The target is YbeY from Nitrospirota, a bacterial endoribonuclease. Its binding site spans a patch of β-sheet, an arginine-rich helix and neighbouring loops that carry several leucines.

Target sequence: MNIELRNLQKKHKVDERMIKGKARTILTLCGLDNTELSILIVNNKRIRRLNKRYRGIDRPTDVLAFPLTLSLSPLGRGKGEGKKEEGLLGDIVISMEKAHRQAEEQGHSPNTELLFLLTHGILHLIGYDHEISSLEEKRMKRKENFIISRI

Starting sequence of the 73-residue helical minibinder: MDEFLKKAEEIRELVKNVKNPEQLREAAKKARELQEEFLIFLLNGGDEKAAKIEEPALDKLFFDLGRAIEERQ

This is the structural model for those sequences.
Amino acid sequence: MNIELRNLQKKHKVDERMIKGKARTILTLCGLDNTELSILIVNNKRIRRLNKRYRGIDRPTDVLAFPLTLSLSPLGRGKGEGKKEEGLLGDIVISMEKAHRQAEEQGHSPNTELLFLLTHGILHLIGYDHEISSLEEKRMKRKENFIISRI
Amino acid sequence: MDEFLKKAEEIRELVKNVKNPEQLREAAKKARELQEEFLIFLLNGGDEKAAKIEEPALDKLFFDLGRAIEERQ
């Protein structure tokens, strides 16, 4: 299991060791012990560029996930539990500015919010998609809650 | 930009010639590293330079590489 993290913003302090350690735990809880993940921590300006290019929305967002391999079965995108995800997952891009703002709104620490966004991004990489249907939204939420309670 | 396309084509050929799971894993690693390099390029304002290159073609290329890797598994 190899987790790479690049901090591309300087405004907010980032505990890189904690984030990488928790990402490893999240992947293990998903049964993805033999995978590689890349995490990019950025600011609002930079994630806005990606959001506009890939989603057509010209504003910042909190997290974007860029899967490289869809080693997902026909159960994959938004249907399955993400089992048998081996090899490469892809990249997760998180805005630290959004994480801080959302943490303040939710009444918890920026680190707690960052871990939620990381979990959300990983689940997207393995094929969960809350935008497909209310059933898929509930499946994703249940998996998120399971993971969050254990990290 | 032509460098990303050249690297992606090299990876596609590598996947095409894969004979065992270790070679496939190595090709998948190269593909992820290339996608990360491309994302960092875009994050650094590469959109202006890439406007002269068909960016949708690169998006399709990364998608096709992902599918090719999946089919060889």
């Amino acid at each position: 299991m190899n987790i790479e993290l690049r901090n591309l913003q300087k405004k907010h302090k980032v505990d890189e060791r904690m984030i990488k350690g928790k990402a490893r735990t999240i992947l293990t809880l998903c049964g993805l012990d033999n995978t590689e993940l890349s995490i990019l921590i950025v600011n609002n300006k930079r994630i806005r560029r990606l959001n506009k290019r890939y989603r057509g929305i010209d504003r910042p967002t909190d997290v974007l996930a860029f899967p490289l391999t869809l080693s997902l079965s026909p159960l994959g995108r938004g249907k399955g539990e993400g089992k048998k995800e081996e090899g490469l997952l892809g990249d997760i891009v998180i805005s630290m500015e959004k994480a801080h703002r959302q943490a303040e709104e939710q009444g918890h620490s920026p680190n707690t919010e960052l871990l939620f966004l990381l979990t959300h991004g990983i689940l997207h990489l393995i094929g969960y998609d809350h935008e497909i249907s209310s059933l898929e939204e509930k499946r994703m939420k249940r998996k998120e809650n399971f993971i969050i309670s254990r990290i | 930009m032509d460098e990303f396309l050249k690297k992606a084509e090299e990876i596609r050929e590598l996947v095409k010639n894969v004979k065992n799971p270790e070679q496939l894993r190595e090709a998948a690693k190269k593909a992820r590293e290339l996608q990360e390099e491309f994302l960092i390029f875009l994050l650094n304002g590469g959109d202006e330079k890439a406007a002269k290159i068909e960016e949708p073609a690169l998006d399709k290329l990364f998608f096709d590489l992902g599918r090719a890797i999946e089919e060889r598994q």

All structures and effects on binding described here are computed, not measured.

In the starting design, binder helix 2 makes most of the contacts, running from the target's acidic Glu4 and Glu36 past Phe66 to Leu50, while helix 3 reaches target Arg53 and Tyr54. Each mutant is made from, and compared with, the best design so far, called the parent.

The first mutant has lysine in place of Leu39, a helix 2 residue that rests against target Leu40, Leu50, Phe66 and Asp91. Following this mutation, the target is predicted to be bound less well than by the parent. No reliable model of the complex emerges. The cost of burying a charge among hydrophobic side chains probably outweighs any attraction to Asp91.

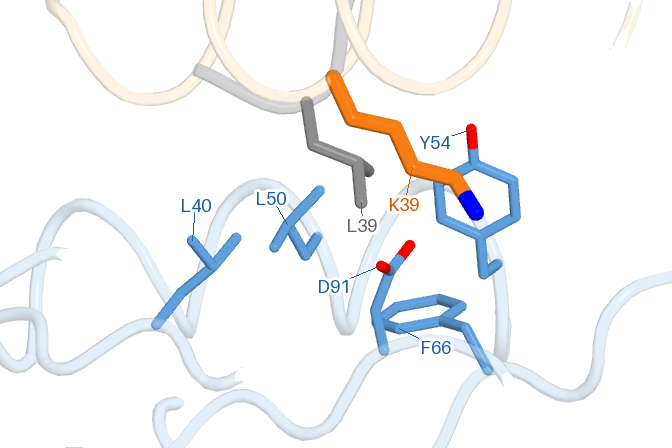
Lysine (orange) in place of binder Leu39 (gray), with target Leu40, Leu50, Tyr54, Phe66 and Asp91 in blue. The close-ups each come from a single predicted structure, whose polar contacts are dashed; the description keeps to bonds found in a majority of the models.

The next has alanine in place of Leu43, which touches target Val42, Arg46 and Leu50 and hydrogen-bonds through its backbone to Arg49. Provided alanine is present, the binder's modelled hold on the target tightens, and this mutant becomes the parent. Ala43 gives up Val42 but keeps the other contacts. Binder Glu36 gains target Leu40 and binder Ile40 gains target Leu8, while binder Leu39 leaves target Leu50. The smaller side chain may let helix 2 settle closer to the sheet.

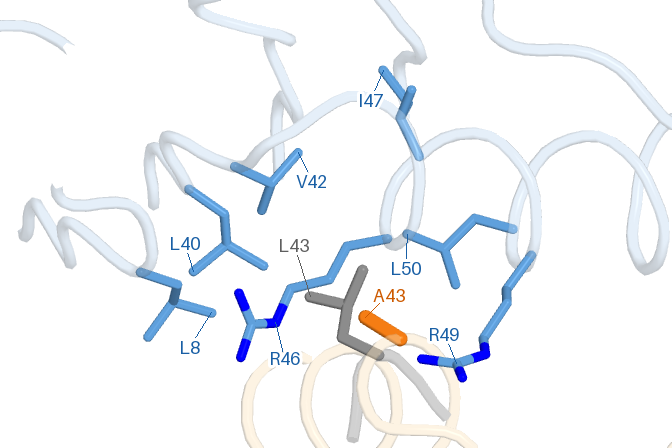
Alanine in place of binder Leu43, near target Val42, Arg46, Arg49 and Leu50.

Aspartate in place of Leu42 changes a residue lying against Leu50, Arg53 and Tyr54 of the target helix. With aspartate there, predicted binding falls sharply. The binder cannot be placed with confidence, which suggests that this patch needs nonpolar cover despite the nearby arginine.

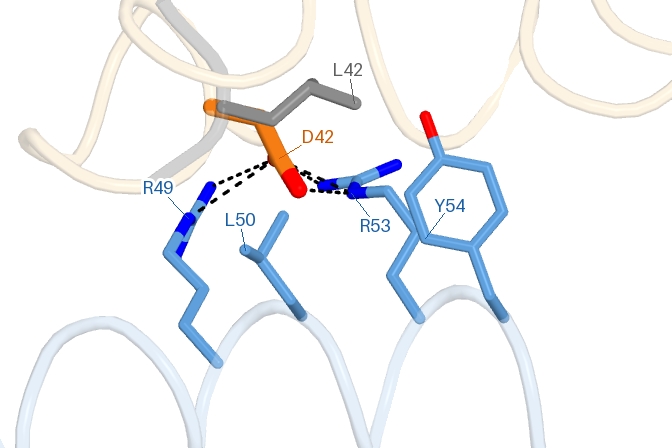
Aspartate in place of binder Leu42, beside target Arg49, Leu50, Arg53 and Tyr54.

Another mutant has tryptophan in place of Leu39, which in the current parent contacts target Tyr54, Phe66 and Asp91. The prediction for this mutant: likely a far poorer binder than the parent. Its bound arrangement is uncertain. Taken with the lysine result, this points to a space suited to a side chain that is both nonpolar and moderate in size.

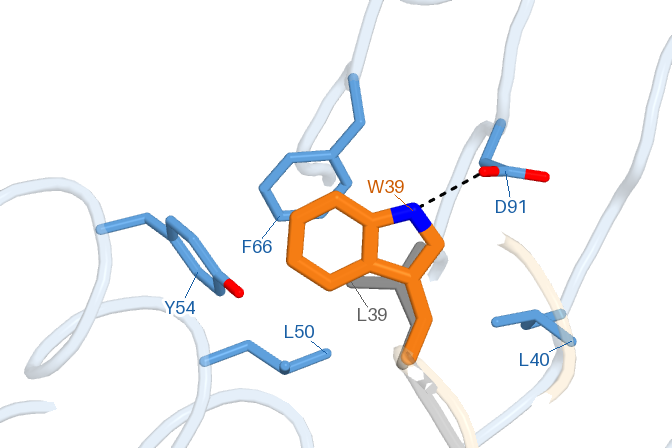
Tryptophan in place of binder Leu39, among target Leu40, Leu50, Tyr54, Phe66 and Asp91.

On helix 3, arginine in place of Glu70 reverses the charge of a residue that touches and hydrogen-bonds to target Thr69. If arginine is introduced, the computed verdict is essentially no change in binding, and the parent is kept. Arg70 lies against target Thr69 and Leu70 without the hydrogen bond, so that bond is probably dispensable or offset by the added contact.

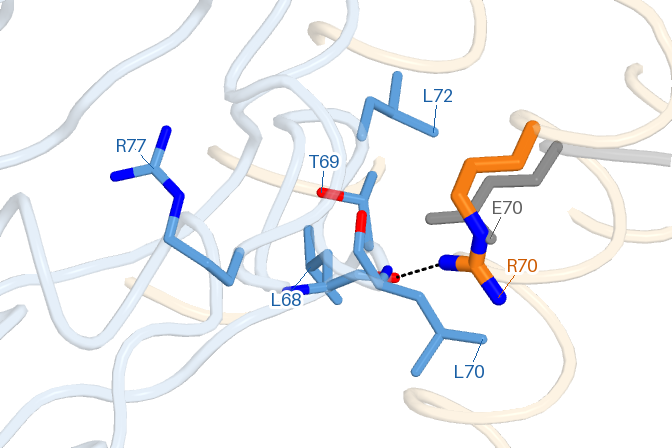
Arginine in place of binder Glu70, near target Leu68, Thr69, Leu70, Leu72 and Arg77.

Tyrosine in place of Ala28 enlarges a helix 2 residue that sits against target Leu88. This mutation is expected to lower affinity for the target. The modelling settles on no dependable pose, but a plausible cause is a lack of room for the ring beside the target loop.

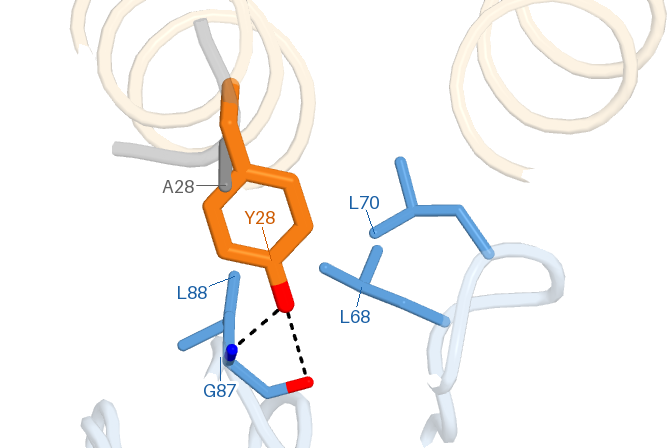
Tyrosine in place of binder Ala28, with target Leu68, Leu70, Gly87 and Leu88.

Serine in place of Phe62 removes a helix 3 ring that leans on target Leu68. Following this mutation, the target is predicted to be bound far better than by the parent, and serine is carried forward with Ala43. Ser62 hydrogen-bonds to the backbone of target Leu68 and touches Leu70. Binder Asp59 moves from target Tyr54 to Leu70, and binder Glu55 takes over the hydrogen bond to Tyr54. Binder Arg32 also reaches target Leu68, while binder Glu70 loses its packing against target Thr69. A small polar side chain probably lets the loop approach and gives its backbone a partner.

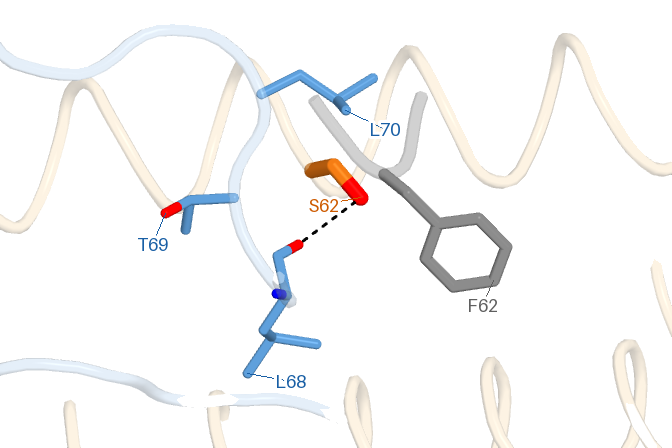
Serine in place of binder Phe62, with target Leu68, Thr69 and Leu70 and the earlier binder superimposed on the new pose.

Lysine in place of Leu65 puts a charge where helix 3 meets target Leu68 and Thr69. Provided lysine is present, the binder's computed hold loosens greatly. The binder shifts, and Lys65 only grazes target Pro67. Binder Ala68 and Ile69 find target Arg55 and His124, respectively, but the hydrogen bond from binder Ser62 is lost, as is the contact of binder Asp59 with target Leu70. The leucine seems to keep helix 3 aligned with the loop.

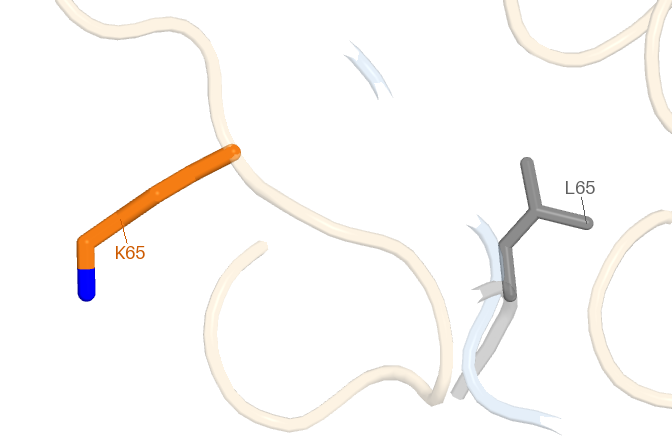
Lysine in place of binder Leu65, with the earlier binder superimposed on the new pose and no target residue near enough to draw.

Leucine in place of Ser62 exchanges the residue that bonds to the target Leu68 backbone and touches Leu70. With leucine there, modelled binding falls steeply. Leu62 simply rests on Leu68, as phenylalanine does. Binder Arg32 also loses target Leu37 and Ser38, and binder Leu65 loses target Thr69. Both hydrophobic residues thus trail serine, whose advantage could come from its hydroxyl, its size or both.

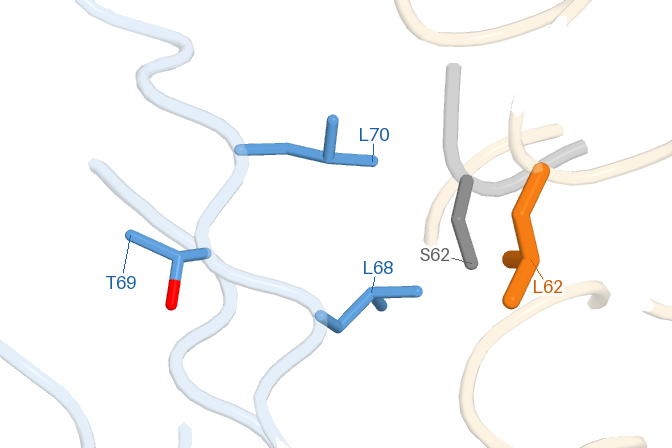
Leucine in place of binder Ser62, beside target Leu68, Thr69 and Leu70.

Valine in place of Ile69 shortens a helix 3 side chain in contact with target Leu88. The prediction here: likely on par with the parent, which is retained. Val69 still reaches Leu88, binder Leu24 joins it there, and binder Ser62 adds a backbone-to-backbone hydrogen bond with target Leu70. Either branched side chain appears sufficient.

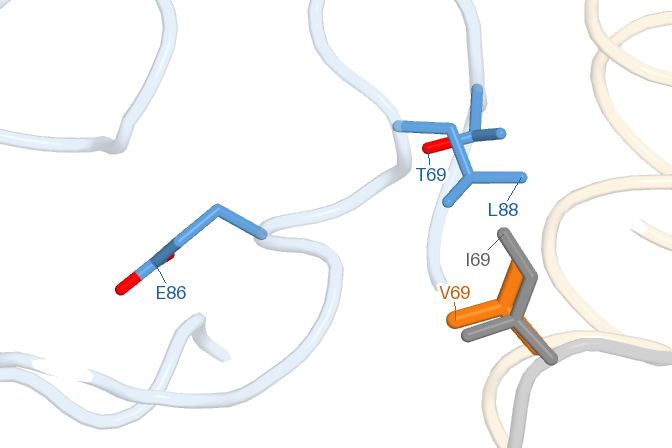
Valine in place of binder Ile69, near target Thr69, Glu86 and Leu88.

Glycine in place of Ala51 removes a methyl group from a helix 3 residue that only brushes target Arg53. If glycine is introduced, the computed verdict for binding is severe impairment. Gly51 has no consistent target contact, and the binder shifts. Binder Val15, Ala31 and Gln35 gain contacts, but Glu55 loses target Tyr54 and Asp59 loses target Leu70. Because glycine favors helices much less than alanine does, the cause may be a less stable helix 3.

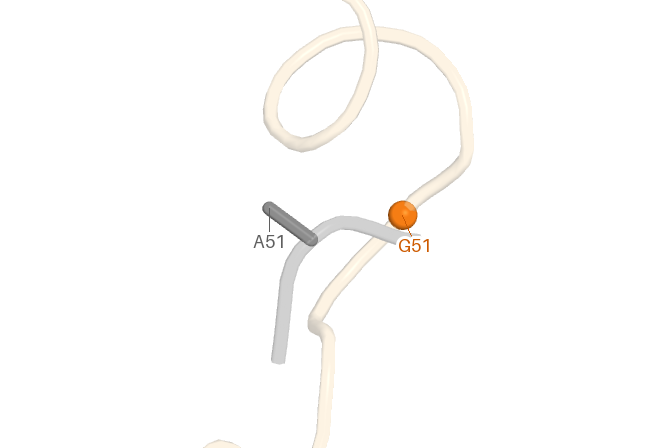
Glycine in place of binder Ala51, with the earlier binder superimposed on the new pose and no target residue near enough to draw.

Histidine in place of Lys29 alters a helix 2 residue lying against target Glu36. This mutation is expected to leave affinity about intact, and it is not carried forward. His29 keeps the contact and adds a hydrogen bond to that glutamate. Elsewhere, binder Ala31 gains target Leu68 and binder Asp59 loses target Leu70, so small gains and losses may cancel.

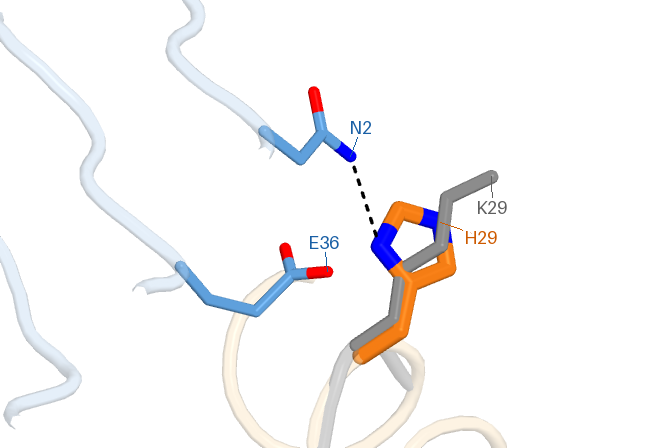
Histidine in place of binder Lys29, with target Asn2 and Glu36.

Tryptophan in place of Ala43 adds bulk to the residue that touches target Arg46 and Leu50 and bonds through its backbone to Arg49. Following this mutation, the target is predicted to be bound far worse than by the parent. No trustworthy pose is found. The order at this position, alanine ahead of leucine and well ahead of tryptophan, suggests that space against the target helix is limited.

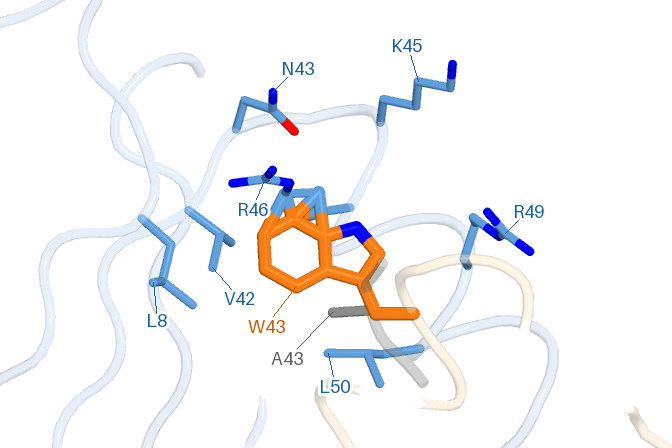
Tryptophan in place of binder Ala43, near target Leu8, Val42, Arg46, Arg49 and Leu50.

Glutamate in place of Phe63 replaces a helix 3 ring that contacts target Leu70. Provided glutamate is present, the binder's modelled grip holds about steady, and the parent stands. Glu63 makes no lasting target contact, and binder Asp59 also leaves Leu70. Target Glu4 gains a salt bridge with binder Arg32 but comes near the like charge of binder Glu36. The ring appears not to be essential.

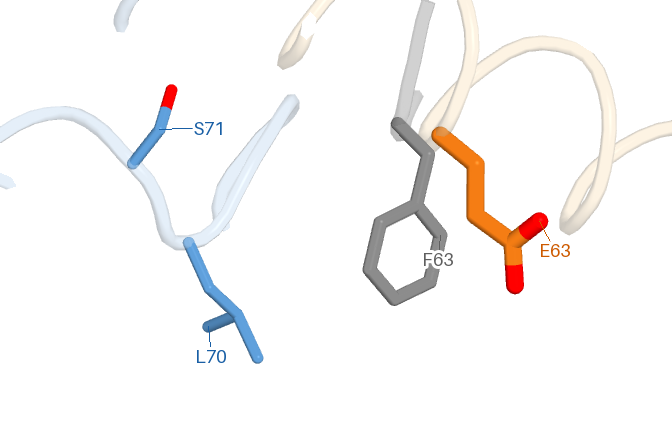
Glutamate in place of binder Phe63, beside target Leu70 and Ser71.

Histidine in place of Arg32 changes a helix 2 residue that forms a salt bridge with target Glu36 and lies along Leu37, Ser38 and Leu68. With histidine there, predicted binding drops a long way. His32 keeps Ser38 and Leu68 and hydrogen-bonds to the backbone of target Gly90, but the salt bridge and the Leu37 contact disappear. The shorter, largely neutral side chain probably cannot replace the reach and charge of arginine.

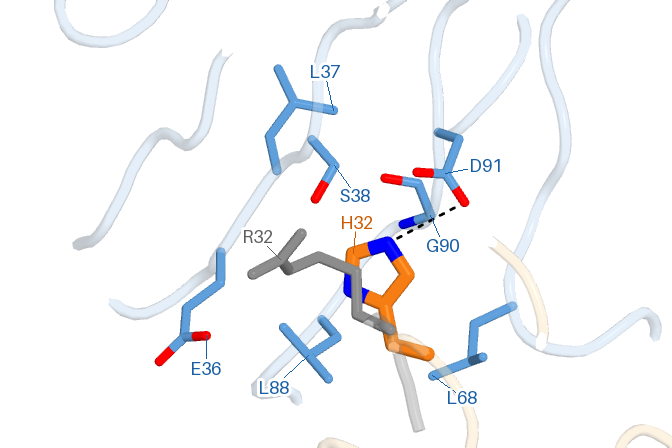
Histidine in place of binder Arg32, among target Glu36, Leu37, Ser38, Leu68 and Gly90.

Valine in place of Phe38 affects a helix 2 residue with only a glancing contact to target Tyr54. The prediction for valine: likely a much poorer binder than the parent. Val38 skims Tyr54 in the same way, so its own contact does not explain the result. Although some contacts form elsewhere, binder Leu42 loses target Leu50 and Arg53, and binder Glu55 loses its hydrogen bond to Tyr54. The phenylalanine may brace these neighbours, or valine may suit the helix less well.

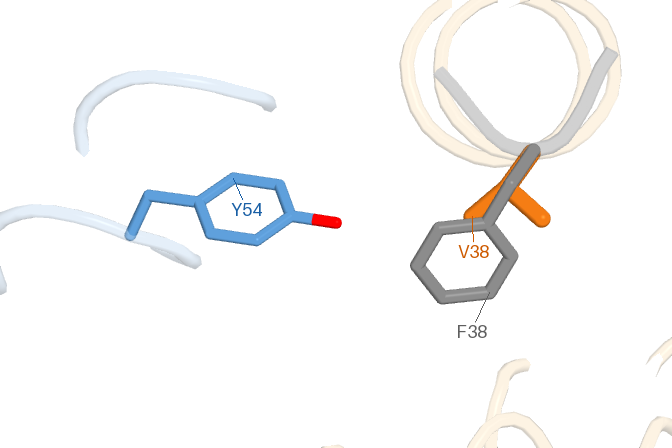
Valine in place of binder Phe38, with target Tyr54.

Arginine in place of Ala28 puts a long, charged side chain at the position that touches target Leu88. If arginine is introduced, the computed verdict for binding is impairment. Arg28 makes only faint contacts with target Asn34, Glu36, Leu68, Glu86 and Gly87, while binder Arg32 loses target Leu68 and binder Asp59 loses target Leu70. As with tyrosine, a large residue seems to fit poorly, even with acidic partners nearby.

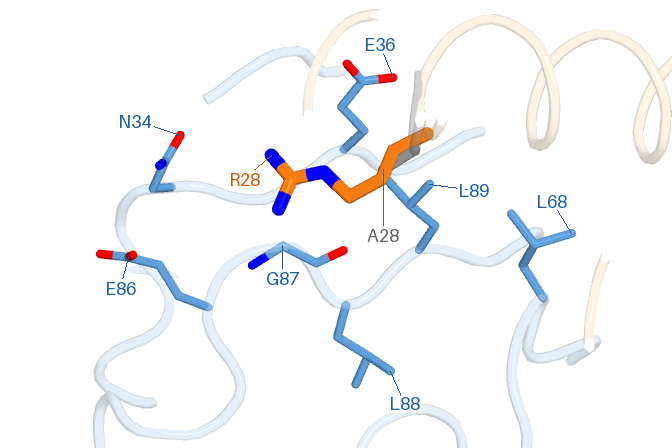
Arginine in place of binder Ala28, near target Asn34, Glu36, Leu68, Glu86, Gly87 and Leu88.

The best design overall carries alanine in place of Leu43 and serine in place of Phe62. It is predicted to bind far better than the starting design, and its interface is modelled with confidence.

Final sequence: MDEFLKKAEEIRELVKNVKNPEQLREAAKKARELQEEFLIFLANGGDEKAAKIEEPALDKLSFDLGRAIEERQ

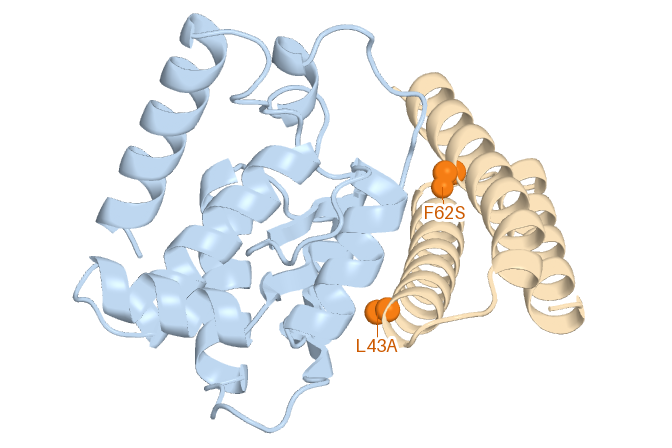
The final complex, with the target in pale blue, the binder in pale orange and the side chains of binder Ala43 and Ser62 as orange spheres.

Against this target, the predictions favor a helix 2 with a long, positive side chain at position 32 to pair with target Glu36, and leucine-sized nonpolar residues at 39 and 42 to cover target Phe66, Leu50 and Tyr54. Alanine is preferred to the larger residues tried at 28 and 43. Binder Gln35 and Glu36 add polar contacts to target Asp91 and Arg6, respectively, though neither is tested by mutation. On helix 3, the predictions favor a small hydrogen-bonding residue at 62 and a nonpolar one at 65, both facing the target loop from Leu68 to Leu70. Binder positions 29, 63, 69 and 70 each tolerate the one substitution tried. The changes to avoid are charge at 39, 42 or 65, added bulk at 28, 39, 43 or 62, and loss of Arg32. Binder Phe38 and Ala51 are also best kept, since they hardly touch the target yet appear to support the residues that do.